Client: The target is glutaredoxin: MQPVEIYSSPLCGFCHAAKRLLKQKGVNFSEINVLAQPARKSEMLKRANGRHTVPQIFVGKTHVGGYDELSALERAGKLDALLGK

The starting design is a 93-residue minibinder: GIREIKRLIRDVERDFDDLLRIKREGDDERVYRRLKRRLRRTFDRLIRAYRRSRGRYRELADEREGEKRFVEEFDDDFLEDMRRFADSFLDYI

Modelled complex:
């Protein structure tokens, strides 16, 4: 199973929703909190091709995007395959 | 509603940055304590804004599908997690 990473903030409701979906899939993920951490925010900007909002979700080398993109994959029945399930 | 929540998120982020900067730079406990109190007040305002939006949209849900989905993501578990984070951070720092 590919490693899953999420850049998030505790102030972000969509970050909460993304983590809930990943937990429902039984996926362990690494959470990278960007609140008041400029180095982590810069890291996210570079990895996400200039996207500056949270959440940003990565599965292995694949940049999924934010909650909208993650939930769209789930609705299309494609998220399990991406996660390697 | 959502505009107020987004503004308050920015205010909380600013207060976090200020507090961390003062802790790093200064020895003035009075300024530090004042900033901690401000952050707590701004955080409480954010939590209340989330609650008001949820209550309002539950009453008007039929007409605002996008905002309804926004409100459904901000359940009691989210608000409790956010409050727990704020309490832990302010105790730590």
């Amino acid at each position: 199973m590919q490693p899953v990473e999420i850049y998030s903030s505790p102030l972000c409701g969509f970050c909460h929703a993304a983590k809930r979906l990943l937990k429902q899939k039984g996926v362990n993920f690494s959470e990278i909190n960007v609140l008041a951490q400029p180095a982590r925010k810069s890291e996210m900007l570079k990895r996400a091709n200039g996207r500056h909002t949270v959440p940003q979700i990565f599965v292995g080398k694949t940049h999924v995007g934010g909650y909208d993109e993650l939930s769209a994959l789930e609705r299309a029945g494609k998220l399990d395959a991406l996660l390697g399930k | 509603g959502i505009r107020e929540i987004k503004r308050l998120i920015r205010d909380v982020e600013r207060d976090f940055d200020d507090l961390l900067r003062i802790k790093r730079e200064g020895d003035d406990e009075r300024v530090y304590r004042r900033l901690k109190r401000r952050l707590r007040r701004t955080f409480d305002r954010l939590i209340r804004a989330y609650r008001r939006s949820r209550g309002r949209y539950r009453e008007l849900a039929d007409e605002r599908e996008g905002e309804k989905r926004f409100v459904e993501e901000f359940d009691d578990d989210f608000l409790e997690d956010m409050r727990r984070f704020a309490d832990s951070f302010l105790d730590y720092i």

Where do they meet?

Consultant: Mainly at the target's loop from Pro10 to Cys12, the helix beginning at Gly13, and a second loop bearing Leu35 and Ala36. All structures and outcomes here are computed, not measured.

Client: Would Asp75Glu+Phe78Tyr make a stronger or a weaker candidate?

Consultant: Weaker, the prediction suggests. The binder's loop residue Asp75 forms a salt bridge with target Arg20, while its Phe78, on helix 4, lies against target Cys12, Gly13 and His16. With a longer acid and an added hydroxyl, the candidate has no reliable placement.

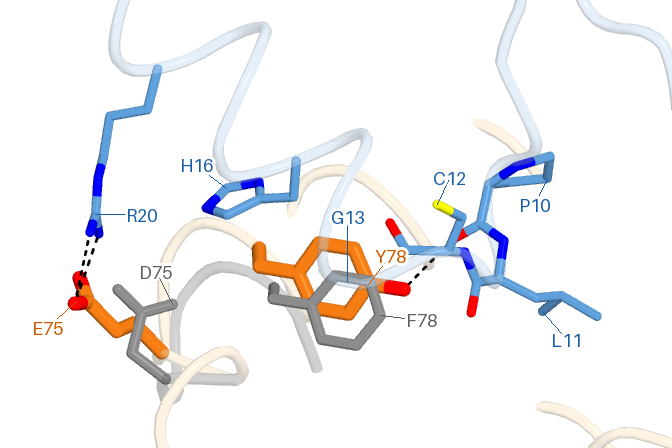
Asp75Glu+Phe78Tyr, old side chains gray and new ones orange, with target Pro10 to Gly13, His16 and Arg20 in blue. Here and below, any dashes link polar atoms that lie close in one sampled model; the text follows the consensus of the predictions, so the two can differ.

Client: Is the binder worse after Glu73Tyr+Phe78Tyr?

Consultant: Yes, it is predicted to bind worse. Binder Glu73, on helix 3, touches target Phe14 and Ala17 and hydrogen-bonds to target Tyr67. The new contacts are uncertain; Phe78Tyr is common to both losses, but never appears alone.

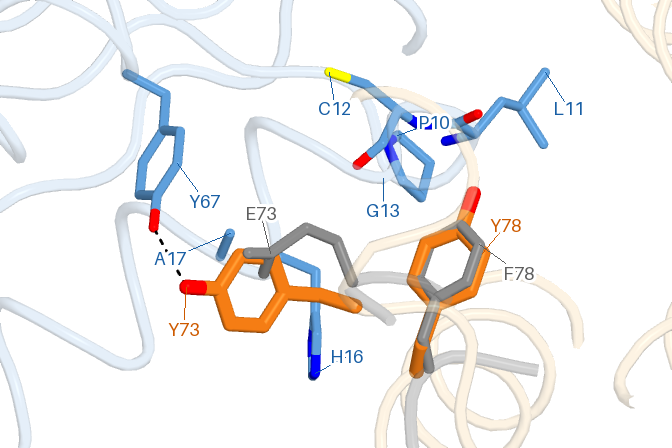
Glu73Tyr+Phe78Tyr near target Gly13, His16, Ala17 and Tyr67.

Client: Might Glu13Asp+Glu73Tyr weaken binding?

Consultant: Yes, weaker binding is expected. Binder Glu13, on helix 1, only grazes target Leu11 and Leu35, so the bulky ring at binder position 73 seems the likelier cause, though no dependable structure confirms it.

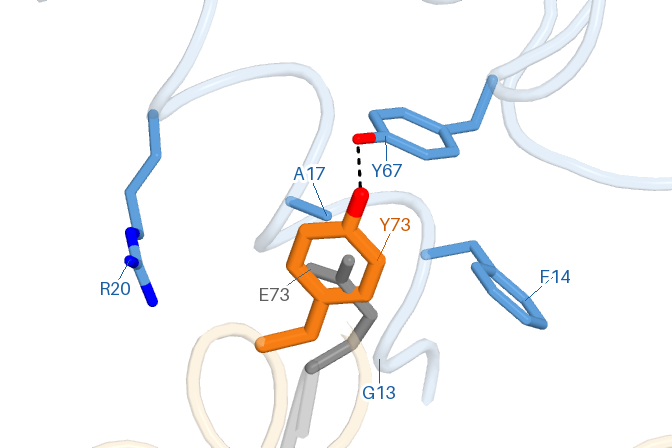
Glu73Tyr near target Phe14, Ala17 and Tyr67.

Client: Predict what Val12Trp+Phe74Ser does to target engagement.

Consultant: Probably weaker engagement. Binder Val12 rests against target Leu11, and the binder's loop residue Phe74 covers target Gly13. Tryptophan may crowd one contact while serine gives up the other, but their placement is unresolved.

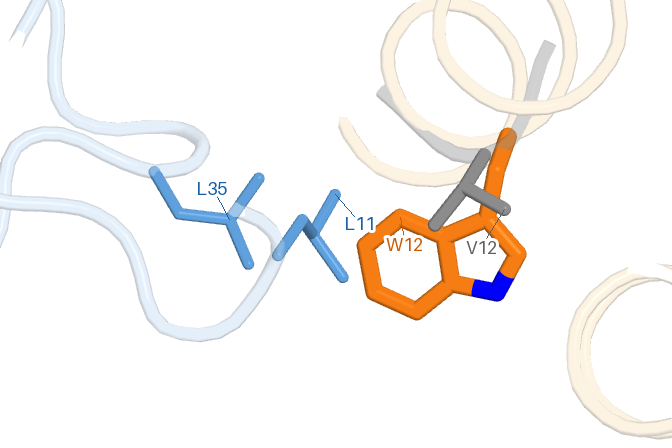
Val12Trp, overlaid on the earlier pose, near target Leu11 and Leu35.

Client: Is Arg69Asp+Phe78Ile stronger or weaker?

Consultant: Weaker, as modelled, with no settled pose. Binder Arg69, on helix 3, sits near target Arg75, so an acid should relieve repulsion. Losing the flat ring over target Gly13 may outweigh that.

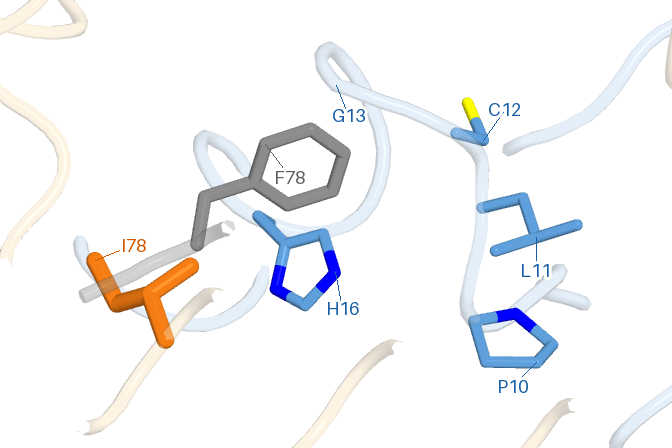
Phe78Ile near target Cys12, Gly13 and His16.

Client: Does Arg69Glu+Phe78His bind worse than the starting design?

Consultant: Yes, in the prediction, and its contacts are unclear. The charge reverses again, and histidine keeps a ring, but perhaps one too polar for the patch around target Cys12.

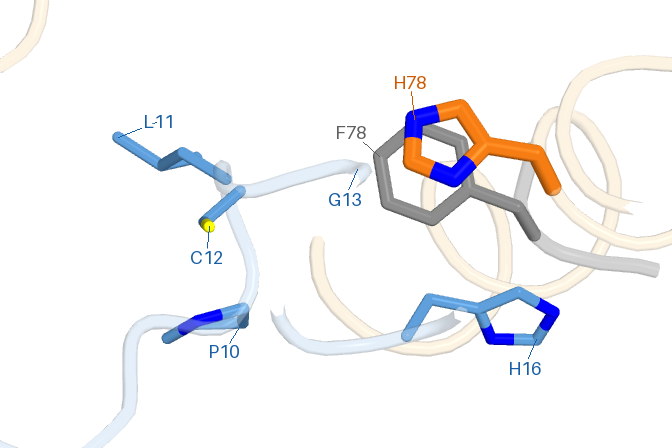
Phe78His, overlaid on the earlier pose, near target Cys12, Gly13 and His16.

Client: I wonder whether Phe43Leu+Tyr50Leu+Met82Phe weakens the binder.

Consultant: Yes, it is computed to be weaker. Binder Phe43 on helix 2 and Met82 on helix 4 press against target Leu11, whose backbone hydrogen-bonds to binder Tyr50. Reshaping that pocket may spoil the fit, and no convincing pose emerges. The start remains the best design so far.

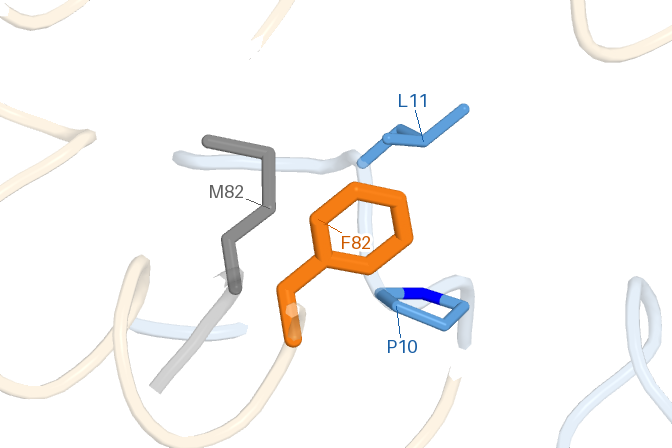
Met82Phe near target Pro10 and Leu11.

Client: What is the consequence of Asp17Thr+Tyr50Met?

Consultant: Much stronger predicted engagement, making this the best design so far. Binder Thr17 loses a faint contact with target Ala36, and binder Met50 merely brushes target Leu11, without the hydrogen bond. The gains lie elsewhere: binder Leu20 meets target Pro38, and binder Arg69 leaves target Arg75 to lie against target Phe14 and pair with target Asp68. Binder Glu73 loses target Phe14 and Tyr67. The binder seems to reseat itself, though neither substitution can take sole credit.

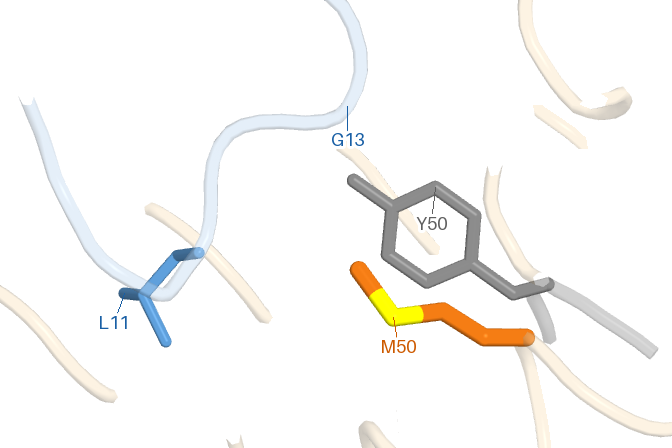
Tyr50Met near target Leu11 and Gly13.

Client: On that design, would Phe70Leu+Glu73Ala+Met82Phe be stronger or weaker?

Consultant: Far weaker, by prediction, with no trustworthy pose. Binder Phe70 skims target Phe14, and binder Glu73 now has a salt bridge to target Arg20, which alanine cannot make. Phenylalanine may also fit beside target Leu11 less easily than flexible methionine.

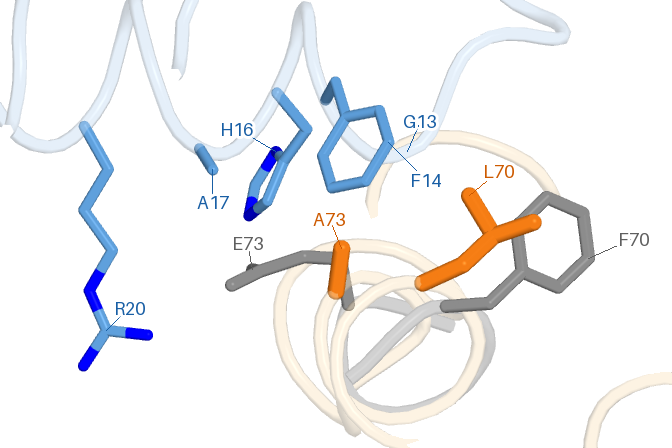
Phe70Leu+Glu73Ala near target Phe14, Ala17 and Arg20.

Client: Is Leu20His+Phe85Ile worse than the best design so far?

Consultant: Yes, modelled binding is much worse. Binder Leu20 contacts target Pro38, and binder Phe85, on helix 4, spans target Pro10, Leu35 and Ala36. Neither replacement can be placed reliably; added polarity and shorter reach may undermine this hydrophobic packing.

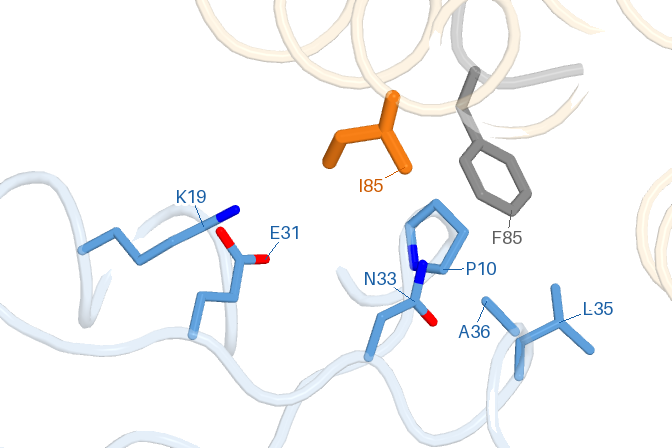
Phe85Ile near target Pro10, Leu35 and Ala36.

Client: Can you tell me whether Arg69Tyr+Phe70Tyr+Phe89Trp weakens binding?

Consultant: Yes, it is predicted to. Binder Tyr69 keeps contact with target Phe14 but forfeits the salt bridge to target Asp68, a plausible cost. Binder Tyr70 still only skims target Phe14, and binder Trp89 touches target Ala36 less than phenylalanine does. A new hydrogen bond from binder Asp81 to target His16 apparently cannot compensate.

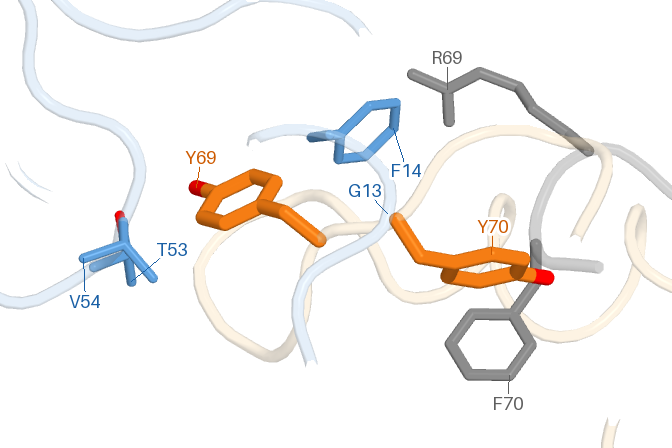
Arg69Tyr+Phe70Tyr near target Gly13 and Phe14, with the old binder overlaid on the new pose.

Client: Predict the effect of Ile9Tyr+Leu46Lys.

Consultant: Probably far weaker engagement, with no clear pose. Binder Ile9, on helix 1, lies against target Leu11, which binder Leu46, on helix 2, just reaches. Extra bulk and a charge may both suit those nonpolar surroundings poorly.

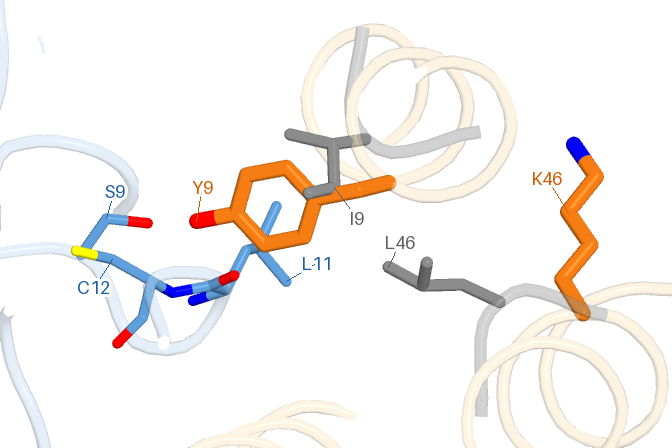
Ile9Tyr+Leu46Lys, overlaid on the earlier pose, near target Ser9, Leu11 and Cys12.

Client: Would Glu73Asn+Asp75Glu+Met82Tyr be a stronger or weaker candidate?

Consultant: Much weaker, as computed. It alters two binder acids near target Arg20 and again puts a ring in place of the methionine against target Leu11. Without a credible pose, the cause stays open.

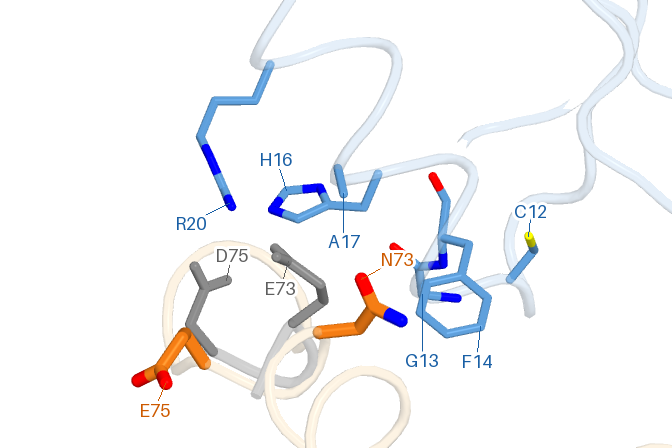
Glu73Asn+Asp75Glu, overlaid on the earlier pose, near target His16, Ala17 and Arg20.

Client: Is binding worse after Glu73Tyr+Phe74Ser+Phe85Tyr?

Consultant: Yes, it is expected to be far worse. The candidate removes the acid paired with target Arg20 and a ring grazing target Gly13, and adds a hydroxyl to the ring against target Pro10 and Leu35. Any could matter, as the new contacts are undetermined.

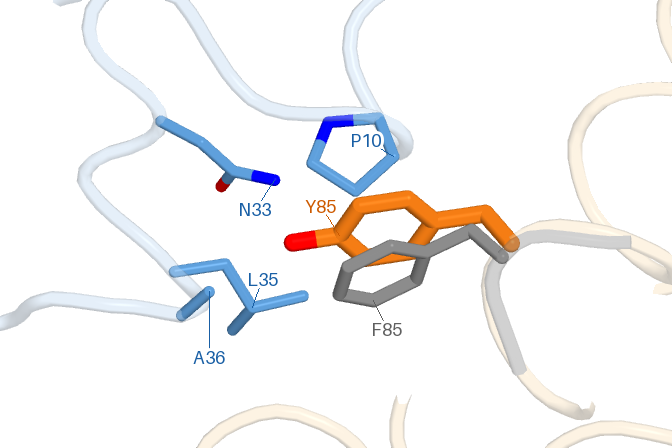
Phe85Tyr, overlaid on the earlier pose, near target Pro10, Leu35 and Ala36.

Client: Might Phe70Trp+Phe89Tyr make a weaker binder?

Consultant: No, it is predicted to be stronger, and becomes the best design so far. Binder Trp70 rests fully against target Phe14, plausibly because its larger ring reaches farther, while binder Tyr89 retains target Ala36. Binder Asp81 gains a hydrogen bond to target His16, although binder Ile9 loses target Leu11 and binder Glu73 loses its salt bridge. Either substitution could be responsible.

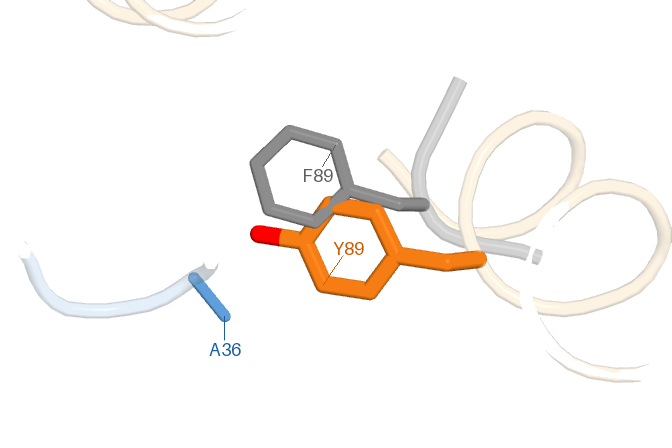
Phe89Tyr near target Ala36.

Client: What would Glu13Gln+Phe78Arg do to engagement?

Consultant: It is predicted to weaken it greatly, leaving no reliable pose. Binder Glu13 is peripheral, but binder Phe78 covers target Leu11, Cys12, Gly13 and His16. Burying arginine's charge there is the likelier problem.

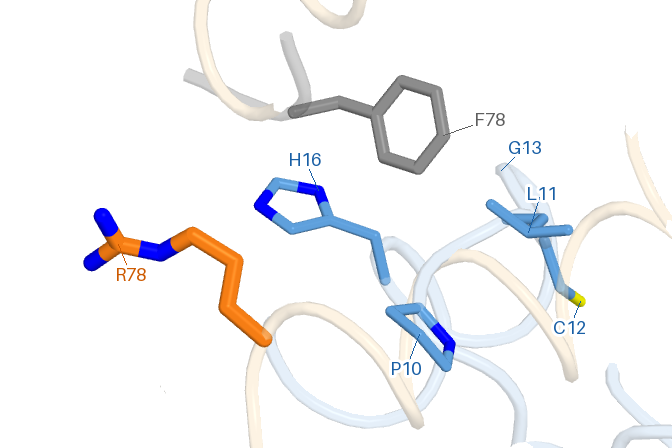
Phe78Arg, overlaid on the earlier pose, near target Leu11, Cys12, Gly13 and His16.

Client: Would Phe16Arg+Tyr32Ile+Glu73Gly be stronger or weaker?

Consultant: Stronger, the prediction suggests, so all three are kept. On helix 1, binder Arg16 preserves phenylalanine's contact with target Leu35, hydrogen-bonds to that residue's backbone and reaches target Pro38. A long stem with a polar tip seems to suit this loop. Binder position 32 makes no lasting target contact before or after, and binder Gly73 gives up target Phe14 and scarcely meets target Gly13. Their separate contributions are unknown.

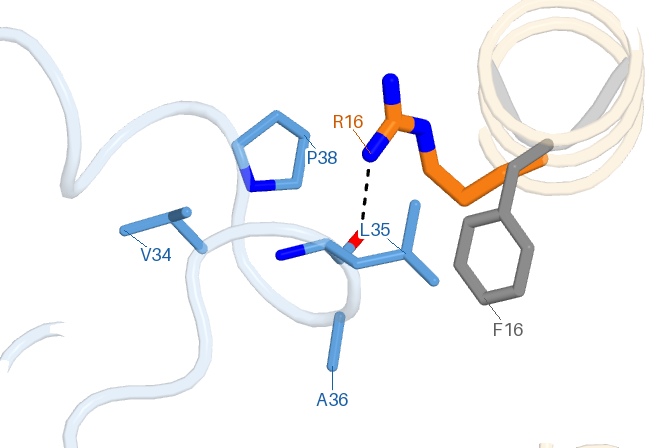
Phe16Arg near target Val34, Leu35, Ala36 and Pro38.

Client: Which design is best overall?

Consultant: The one carrying Phe16Arg+Asp17Thr+Tyr32Ile+Tyr50Met+Phe70Trp+Glu73Gly+Phe89Tyr, predicted to bind far better than the start: GIREIKRLIRDVERDRTDLLRIKREGDDERVIRRLKRRLRRTFDRLIRAMRRSRGRYRELADEREGEKRWVEGFDDDFLEDMRRFADSYLDYI

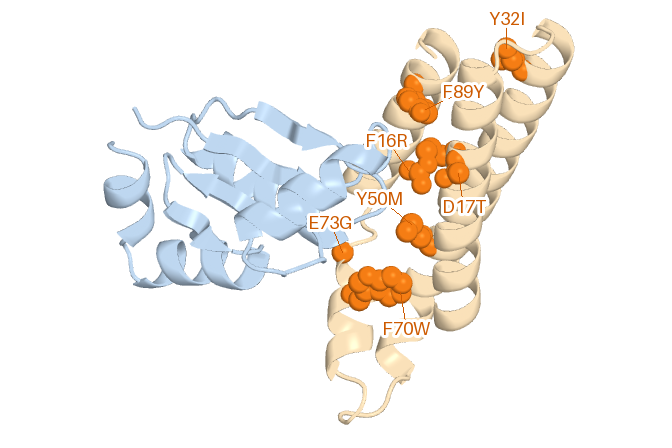
The final complex, target pale blue and binder pale orange, with side chains that differ from the start as orange spheres.

Client: What does this target want from a binder?

Consultant: The predictions favor nonpolar side chains around target Leu11, supplied by binder Val12, Phe43 and Met82, with binder Phe78 over target Cys12 and Gly13. Along the target's stretch from Leu35 to Pro38, they favor binder Leu20, the aromatic Phe85 and Tyr89, and Arg16 with its backbone hydrogen bond. Target Phe14 takes binder Trp70 and Arg69. Polar pairs complete the interface: binder Arg69, Asp75 and Asp81 meet target Asp68, Arg20 and His16, respectively.

They disfavor replacing binder Phe78 or Phe85, placing a ring at binder position 82, or adding bulk or charge around target Leu11. Binder position 73 need not be acidic, though every candidate with tyrosine there loses. Because substitutions always come in combination, each preference remains an inference.